User: The target's only arginine sits in the patch this binder covers, among cysteines and exposed hydrophobic side chains. The target is a 4Fe-4S ferredoxin-type domain-containing protein from Bacillota, and the binder is an 84-residue minibinder.

Target: MPTSITNKELIIKKEWCKGCGICVEFCPKEVLTINKGKVEIINLDVCTKCGLCELRCPDYAIFLGGKDNGKKS

Starting binder: QRYRRFERFAGRPAEIFIFENGIIAIEIPEPFNGISEATAFIRRESGRDLLIIKYLRDGRIHALEFFANSRDDALDRLRRFLRQ

In silico complex, binder last:
């Protein structure tokens, strides 16, 4: 069974985040903010799952995935 | 403070951002070779320059990492990637 796009969720690993703000600045729906030097989700309901935050994170701290991310059945 | 500059890399328009933490981000918005968009990063990693190229192909994000001998070496590797 192929991995379904509808199983994706926005995942943040704050331990990896350096607080550069690149993902926040380029999110077209303003889903994200920097709080206490780390990226946080402030409005998940408007997220289109576009992946631009993942594309623009040099520290791999934010990405789209699920509990079976990258696995094949 | 972000410093923004427009340049061409391998004949492609590029937007360069330089951030206070020393990261250089290079955005390549025009599609090429099945890649719809790419962002490259150059940052210091353990005393070395690390080039990271993240790109979007067929709705999936891919990443390549290269340790470079200098910033100029990292930029040369990026130009080679863009010429594919």
């Amino acid at each position: 069974m192929p991995t379904s796009i509808t199983n994706k969720e926005l995942i943040i690993k704050k331990e990896w985040c350096k607080g550069c703000g690149i993902c926040v600045e380029f999110c077209p729906k303003e889903v994200l903010t920097i709080n206490k030097g780390k990226v946080e989700i402030i409005n998940l309901d408007v997220c289109t799952k576009c992946g631009l935050c993942e594309l623009r994170c040099p520290d791999y701290a934010i990405f789209l995935g699920g509990k079976d991310n990258g696995k094949k059945s | 403070q972000r410093y923004r500059r427009f340049e061409r890399f391998a004949g492609r328009p590029a937007e360069i951002f330089i951030f206070e933490n020393g990261i250089i981000a290079i955005e390549i918005p025009e599609p090429f070779n099945g890649i719809s968009e790419a962002t490259a990063f150059i940052r210091r990693e353990s005393g070395r320059d690390l080039l990271i190229i993240k790109y979007l192909r067929d709705g999936r994000i891919h990443a390549l990492e290269f340790f470079a001998n200098s910033r100029d070496d990292a930029l040369d590797r990026l130009r080679r990637f863009l010429r594919q």

How do they meet?

Reply: The binder lays a beta sheet across the patch. Its E27 and E37 pair with that arginine, target R56, while its F17, F19 and F41 cover target F26, I22 and P58. Every structure and outcome here is a computed prediction, with no laboratory measurement behind it.

User: Binder I23, on strand 3, just grazes target P58, and E45, on strand 4, has no lasting contact. If we make I23L/E45D, do we lose affinity?

Reply: No, we are predicted to gain it, and this mutant becomes the reference, the design that replacements are made on and judged against. L23 settles against target P58, while D45 stays clear. Binder R4 gains a salt bridge to target E25 and F19 reaches target C20, though binder R2, I52 and E65 lose some packing. Leucine's shape may suit the proline ring better, but the two replacements aren't tested separately.

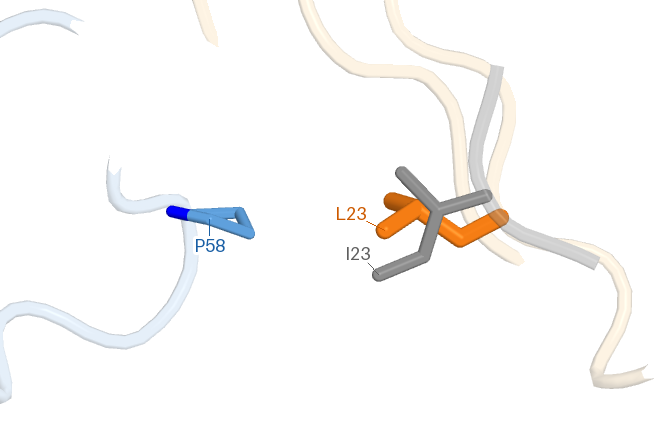
I23L beside target P58, with the old side chain in grey, the new one in orange and the target in blue. Here and below, any dashes link polar atoms that lie close in one sampled model; some don't hold up in repeat predictions, and the text doesn't count them.

User: Binder F17, on strand 2, rests on target F26, while A38, on strand 4, makes no steady contact. Would F17L/A38M outcompete the reference for the target?

Reply: Yes, the prediction is that it would, so both replacements carry forward. L17 touches target I22 as well as F26, binder E15 also meets that ring, and M38 stays off the target. The smaller leucine may fit more easily between the two hydrophobic residues, although M38 could contribute indirectly.

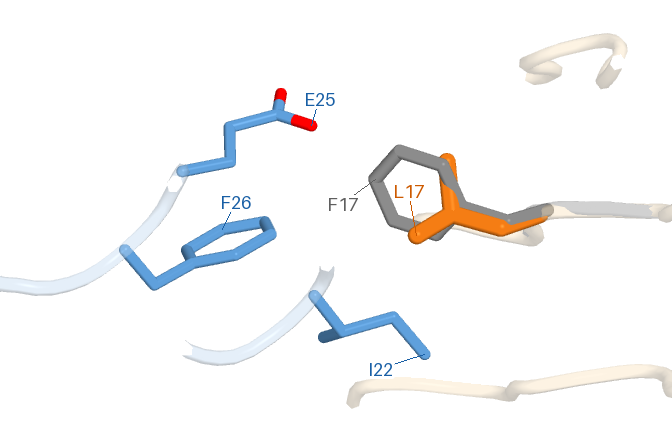
F17L with target I22, E25 and F26.

User: Binder K54, on strand 5, hydrogen-bonds to the backbone of target E54 and C57 and lies against L55 and Y60. Binder I61, on strand 6, covers target G51, E54 and L55. Will the target be bound less tightly after K54V/I61K?

Reply: Yes, far less tightly in the prediction, and the reference stays. No reliable bound arrangement emerges. Valine cannot make lysine's side-chain hydrogen bonds, and I61K puts a charge where a hydrocarbon fits, so either could be responsible.

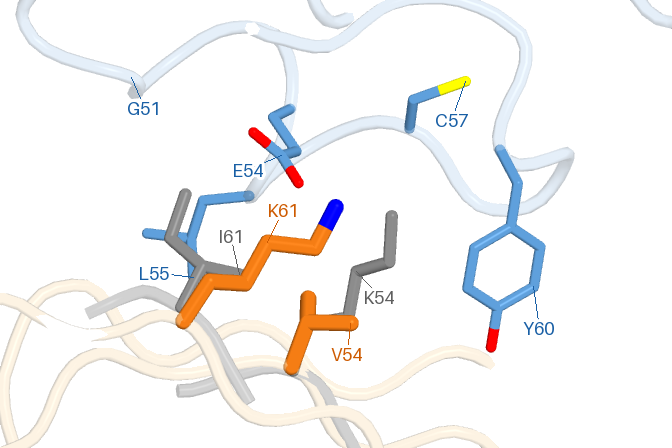
K54V/I61K laid onto the reference pose, with target G51, E54, L55, C57 and Y60.

User: Binder E20 sits in a loop with no steady target contact. Does E20K favour binding or disfavour it?

Reply: Neither, it seems: predicted binding is about the same, and the reference keeps E20. The lysine finds no partner on the target either, which probably explains why reversing the charge matters so little.

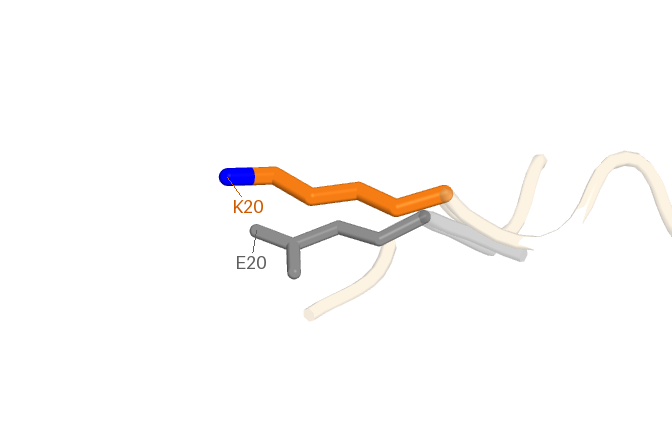
E20K, with no target residue near enough to draw.

User: Binder L23 lies against target P58. Does L23D improve binding, or is it a liability?

Reply: It's a predicted liability, so leucine stays. D23 loses the proline, and binder F41 loses its contact with target C57. A short, charged side chain is presumably a poor partner for proline's nonpolar ring.

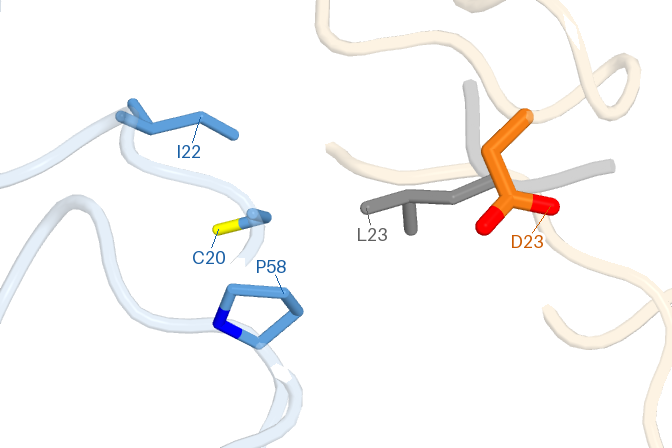
L23D with target C20, I22 and P58.

User: Binder E27, on strand 3, forms a salt bridge with target R56, and E65, on strand 6, hydrogen-bonds to target Y60. What's E27Y/E65T likely to do to binding?

Reply: Likely diminish it, by the prediction, so neither is kept. Y27 trades the salt bridge for packing against target F26 and R56, binder T39 also meets that arginine, and T65 still bonds to target Y60. These contacts don't clearly explain the loss or say which replacement causes it.

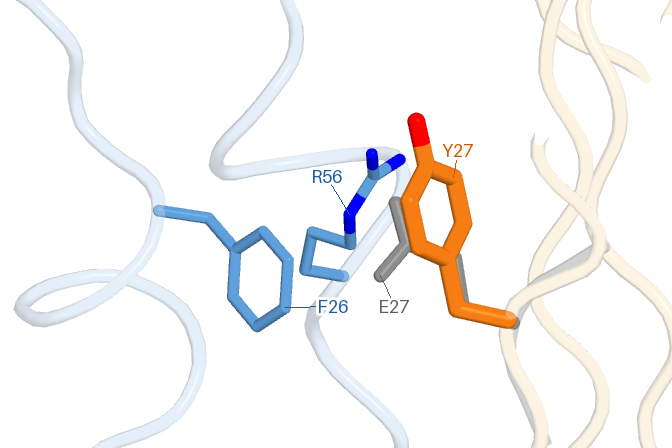
E27Y with target F26 and R56.

User: Binder D49, on strand 5, doesn't engage the target. If we make D49H, do we lose affinity?

Reply: No, predicted affinity is roughly kept, and the reference is unchanged. H49 doesn't engage it either. The contacts of binder E15 with target F26 and binder L17 with target I22 drop away, apparently at little cost.

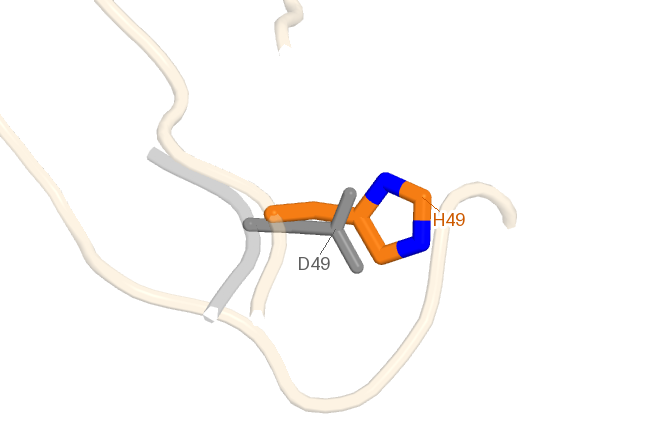
D49H, with no target residue close enough to show.

User: Binder F19, on strand 2, covers target C20 and I22. E37, on strand 4, touches target L55 and pairs with R56, and binder E65 bonds to target Y60. Would F19M/E37G/E65L outcompete the reference?

Reply: No, it is predicted to lose by a wide margin and is set aside. M19 keeps only target C20, while G37 and L65 merely brush target L55 and Y60. Binder L23 and A63 lose their packing too, though R4 reaches target F26. Losing a salt bridge, a hydrogen bond and hydrophobic cover together probably adds up, and glycine may loosen the strand.

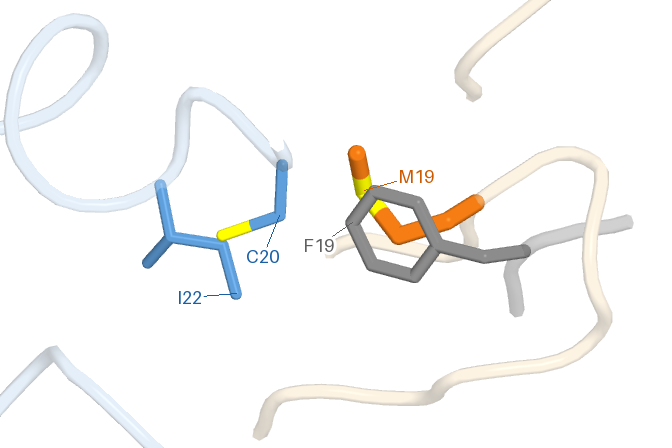
F19M with target C20 and I22.

User: Binder F41, on strand 4, sits over target R56, C57 and P58. Y55, on strand 5, grazes target L55, and A63, on strand 6, meets target Y60. Will the target be bound less tightly after F41I/Y55V/A63M?

Reply: Yes, predicted binding is much weaker, so the reference holds. The complex is too uncertain to read contacts from. Isoleucine may not cover what the flat ring does, or methionine may crowd target Y60.

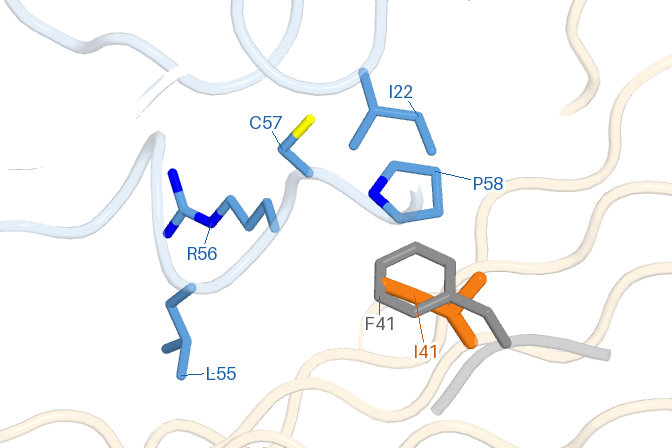
F41I with target I22, L55, R56, C57 and P58.

User: Binder F19 covers target C20 and I22, F41 spans target R56 to P58, and K54 bonds to the target backbone. Does F19R/F41Y/K54T favour binding or disfavour it?

Reply: It strongly disfavours it in the prediction, and nothing carries forward. The binder finds no convincing placement. Added polarity over a hydrophobic patch and a threonine too short to reach the backbone are both plausible causes.

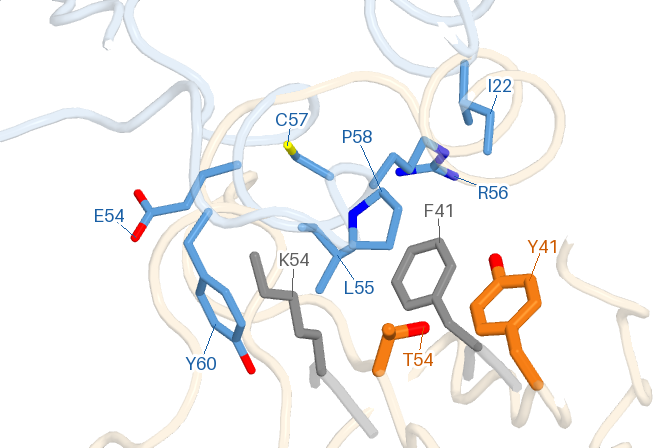
F41Y/K54T laid onto the reference pose, with target I22, E54 to P58, and Y60.

User: Binder L23 touches target P58, whereas D45 has no target partner. Does L23D/D45K improve binding, or is it a liability?

Reply: It's a liability as modelled, and is dropped. Neither new side chain holds a target contact. The result resembles L23D alone, suggesting that the lysine does little to offset the lost proline packing.

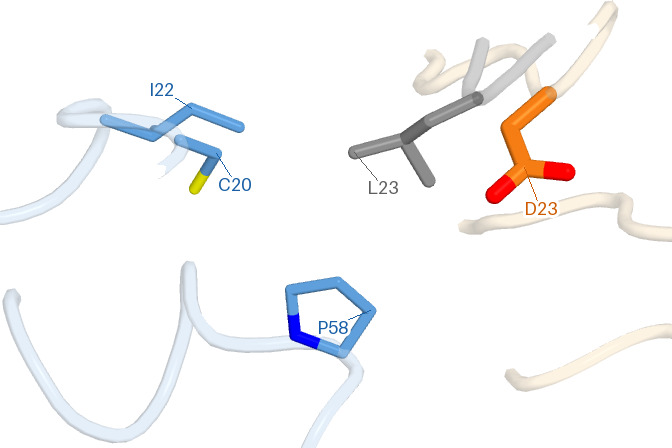
L23D near target C20, I22 and P58.

User: Take binder K54 alone, with its bonds to the backbone of target E54 and C57 and its packing against target L55 and Y60. What's K54F likely to do to binding?

Reply: Likely diminish it severely, according to the prediction, so lysine stays. No dependable complex forms, and here a single replacement is responsible. Phenylalanine offers hydrophobic surface but cannot donate side-chain hydrogen bonds, so the site seems to need a slender chain that delivers an amino group to backbone carbonyls.

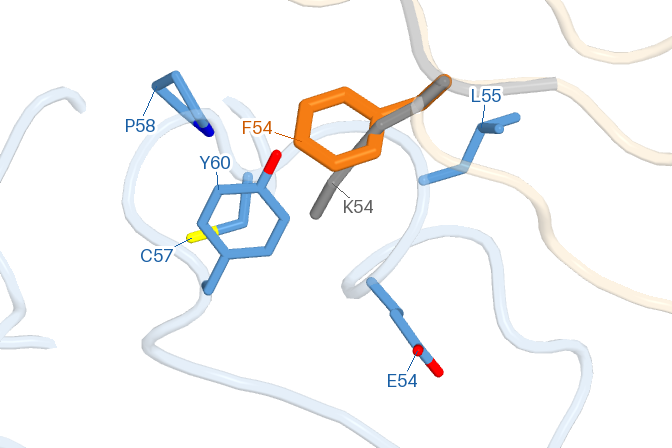
K54F laid onto the reference pose, with target E54, L55, C57, P58 and Y60.

User: Binder D73, in helix 1, has no steady target contact, while L23 rests on target P58. If we make L23D/D73E, do we lose affinity?

Reply: Yes, computed affinity falls, and the reference stands. Neither D23 nor E73 engages the target. Binder R43 now leans on target P58, but apparently cannot make up for the leucine.

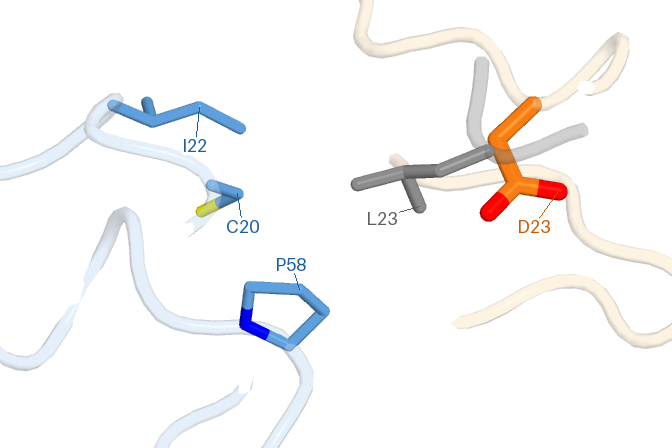
L23D shown with target C20, I22 and P58.

User: Binder F9 on strand 1, P29 in a loop and D73 in the helix all lack steady target contacts. Would F9L/P29R/D73A outcompete the reference?

Reply: Yes, it is predicted to, and it becomes the new reference. L9 and A73 stay off the target, R29 comes near the like charge of target R56, and binder L17 loses target I22. The contacts don't explain the gain; an effect on the binder's own fold or loop shape is possible.

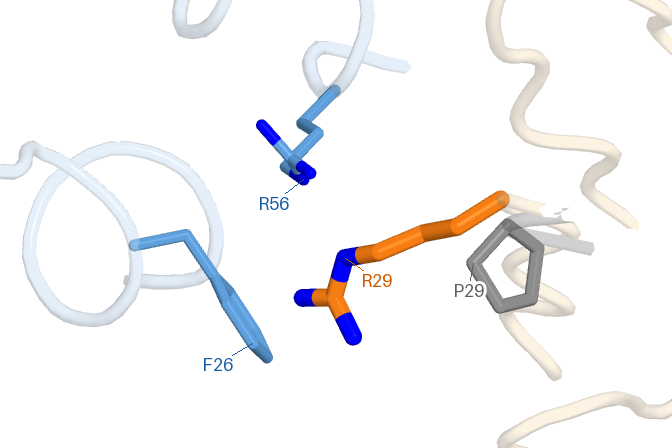
P29R with target F26 and R56.

User: Binder F41 covers target R56 to P58, K54 bonds to the target backbone, and Y55 brushes target L55. Will the target be bound less tightly after F41M/K54D/Y55E?

Reply: Yes, far less tightly as modelled, so the mutant is discarded. There is no trustworthy bound structure. Aspartate would offer a negative charge to carbonyl oxygens that need a donor, which may be enough, though the other replacements could add to the damage.

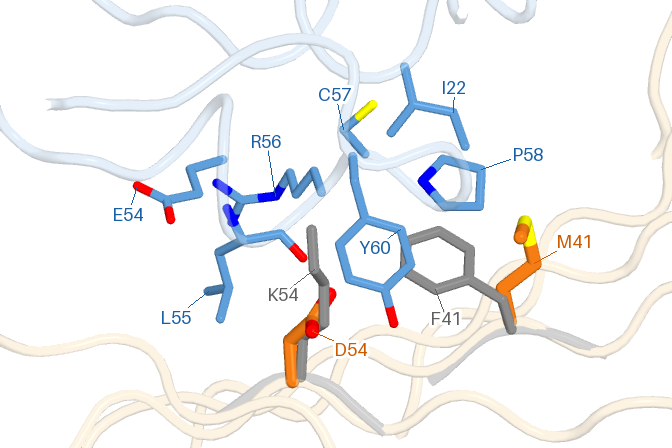
F41M/K54D laid onto the reference pose, with target I22, E54 to P58, and Y60.

User: Binder E37 touches target L55 and pairs with R56. Binder I52, on strand 5, meets target P58 in this reference, and Y55 grazes target L55. Does E37Q/I52F/Y55G favour binding or disfavour it?

Reply: It disfavours predicted binding heavily, and the reference remains. With no clear docking, the reasons are guesses: glutamine gives up the charge pair, phenylalanine may crowd the proline, and glycine may destabilise the sheet.

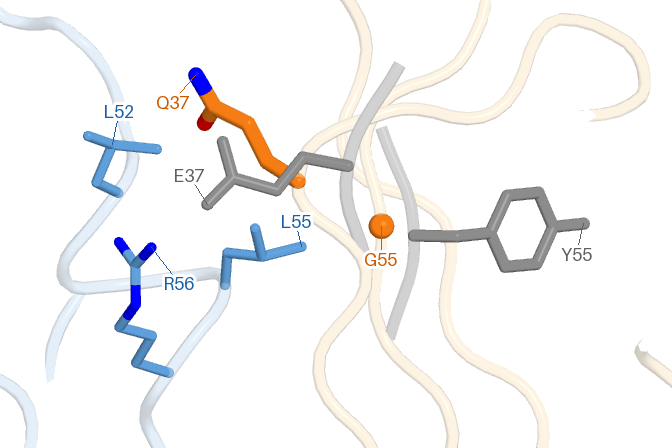
E37Q/Y55G laid onto the reference pose, with target L52, L55 and R56.

User: Binder L23 sits on target P58, and K54 bonds to target E54 and C57. Does L23A/K54F improve binding, or is it a liability?

Reply: It's a serious predicted liability and isn't kept. The binder has no settled position on the target. K54F does that alone, so this says little about alanine at 23.

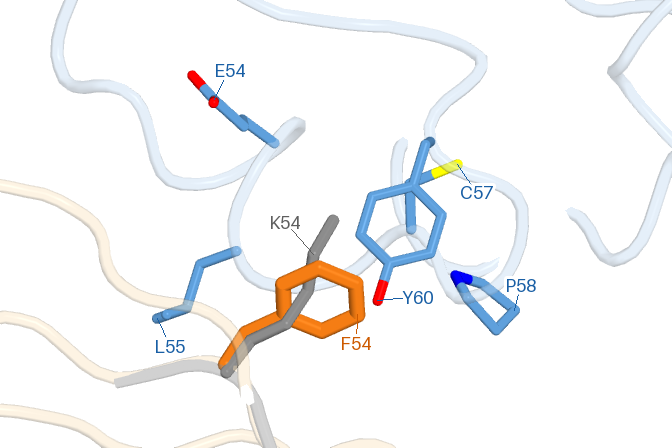
K54F laid onto the reference pose, beside target E54, L55, C57, P58 and Y60.

User: Binder R43, on strand 4, pairs with target D59, bonds to the backbone of target P58 and lies near target K18. Binder K54 holds its backbone bonds, and A63 now only skims target Y60. What's R43Y/K54L/A63V likely to do to binding?

Reply: It is expected to diminish it greatly, leaving the reference in place. No credible complex emerges. As with every replacement of K54 here, losing the amino group is a likely cause, perhaps compounded by losing the salt bridge to target D59.

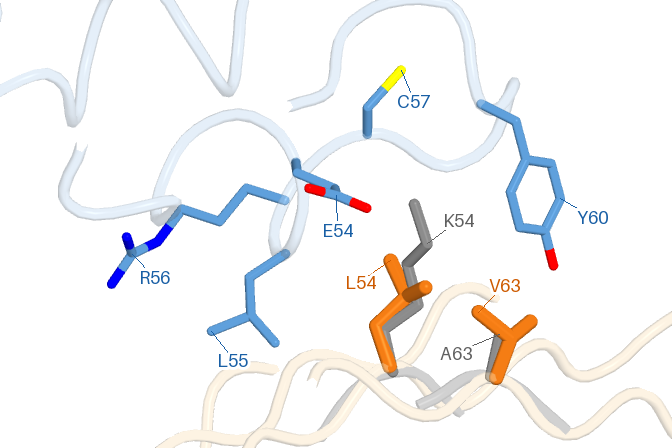
K54L/A63V laid onto the reference pose, with target E54 to C57 and Y60.

User: Binder E27 still forms its salt bridge with target R56. If we make E27V, do we lose affinity?

Reply: No, predicted affinity rises, and this mutant becomes the reference. V27 nestles against target F26 and R56. Binder T39 gains a hydrogen bond to the backbone of target L55 and L17 regains target I22, although binder E15 nears the like charge of target E25. Compact hydrophobic packing seems worth more here than the salt bridge, perhaps because binder E37 still pairs with the arginine. Tyrosine reaches the same residues, so the loss with E27Y/E65T may reflect its bulk or the accompanying replacement.

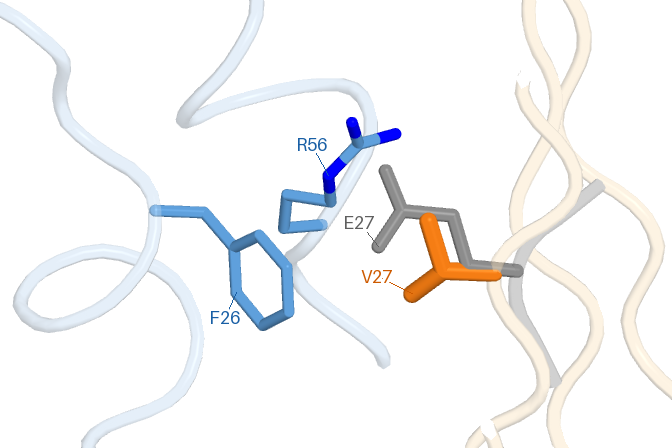
E27V with target F26 and R56.

User: Which design is best overall?

Reply: The one carrying F9L/F17L/I23L/E27V/P29R/A38M/E45D/D73A. It is predicted to bind far better than the starting design, with a confidently modelled interface.

Final binder: QRYRRFERLAGRPAEILIFENGLIAIVIREPFNGISEMTAFIRRDSGRDLLIIKYLRDGRIHALEFFANSRDAALDRLRRFLRQ

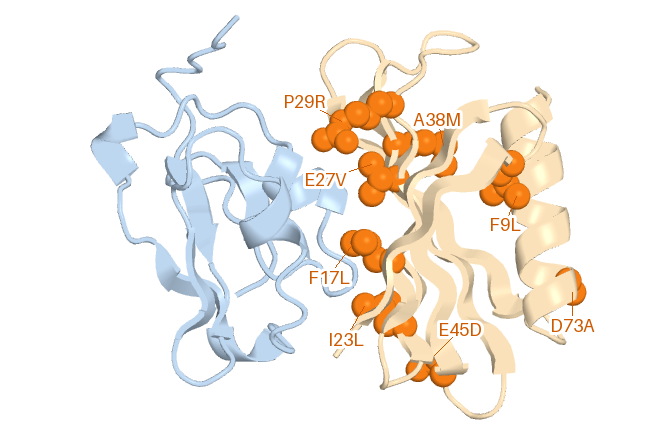
The final complex, with the target in pale blue, the binder in pale orange and side chains that differ from the start as orange spheres.

User: What does this target want from a binder?

Reply: The predictions favour a sheet with a hydrophobic centre: binder L17, F19 and V27 over target C20, I22 and F26, binder L23 and F41 around target P58, and binder I61 on target L55. They also favour lysine at binder position 54, bonding to the backbone of target E54 and C57. Single replacements support K54, L23 and V27; the rest is inferred from contacts and combined changes.

Around that centre, the favoured design matches polar partners: binder R2 and R4 with target E25, E37 and T39 with target R56, R43 with target D59, and E65 with target Y60. The predictions argue against replacing binder K54 or putting aspartate at 23, and, less directly, against disturbing F19, E37 or F41.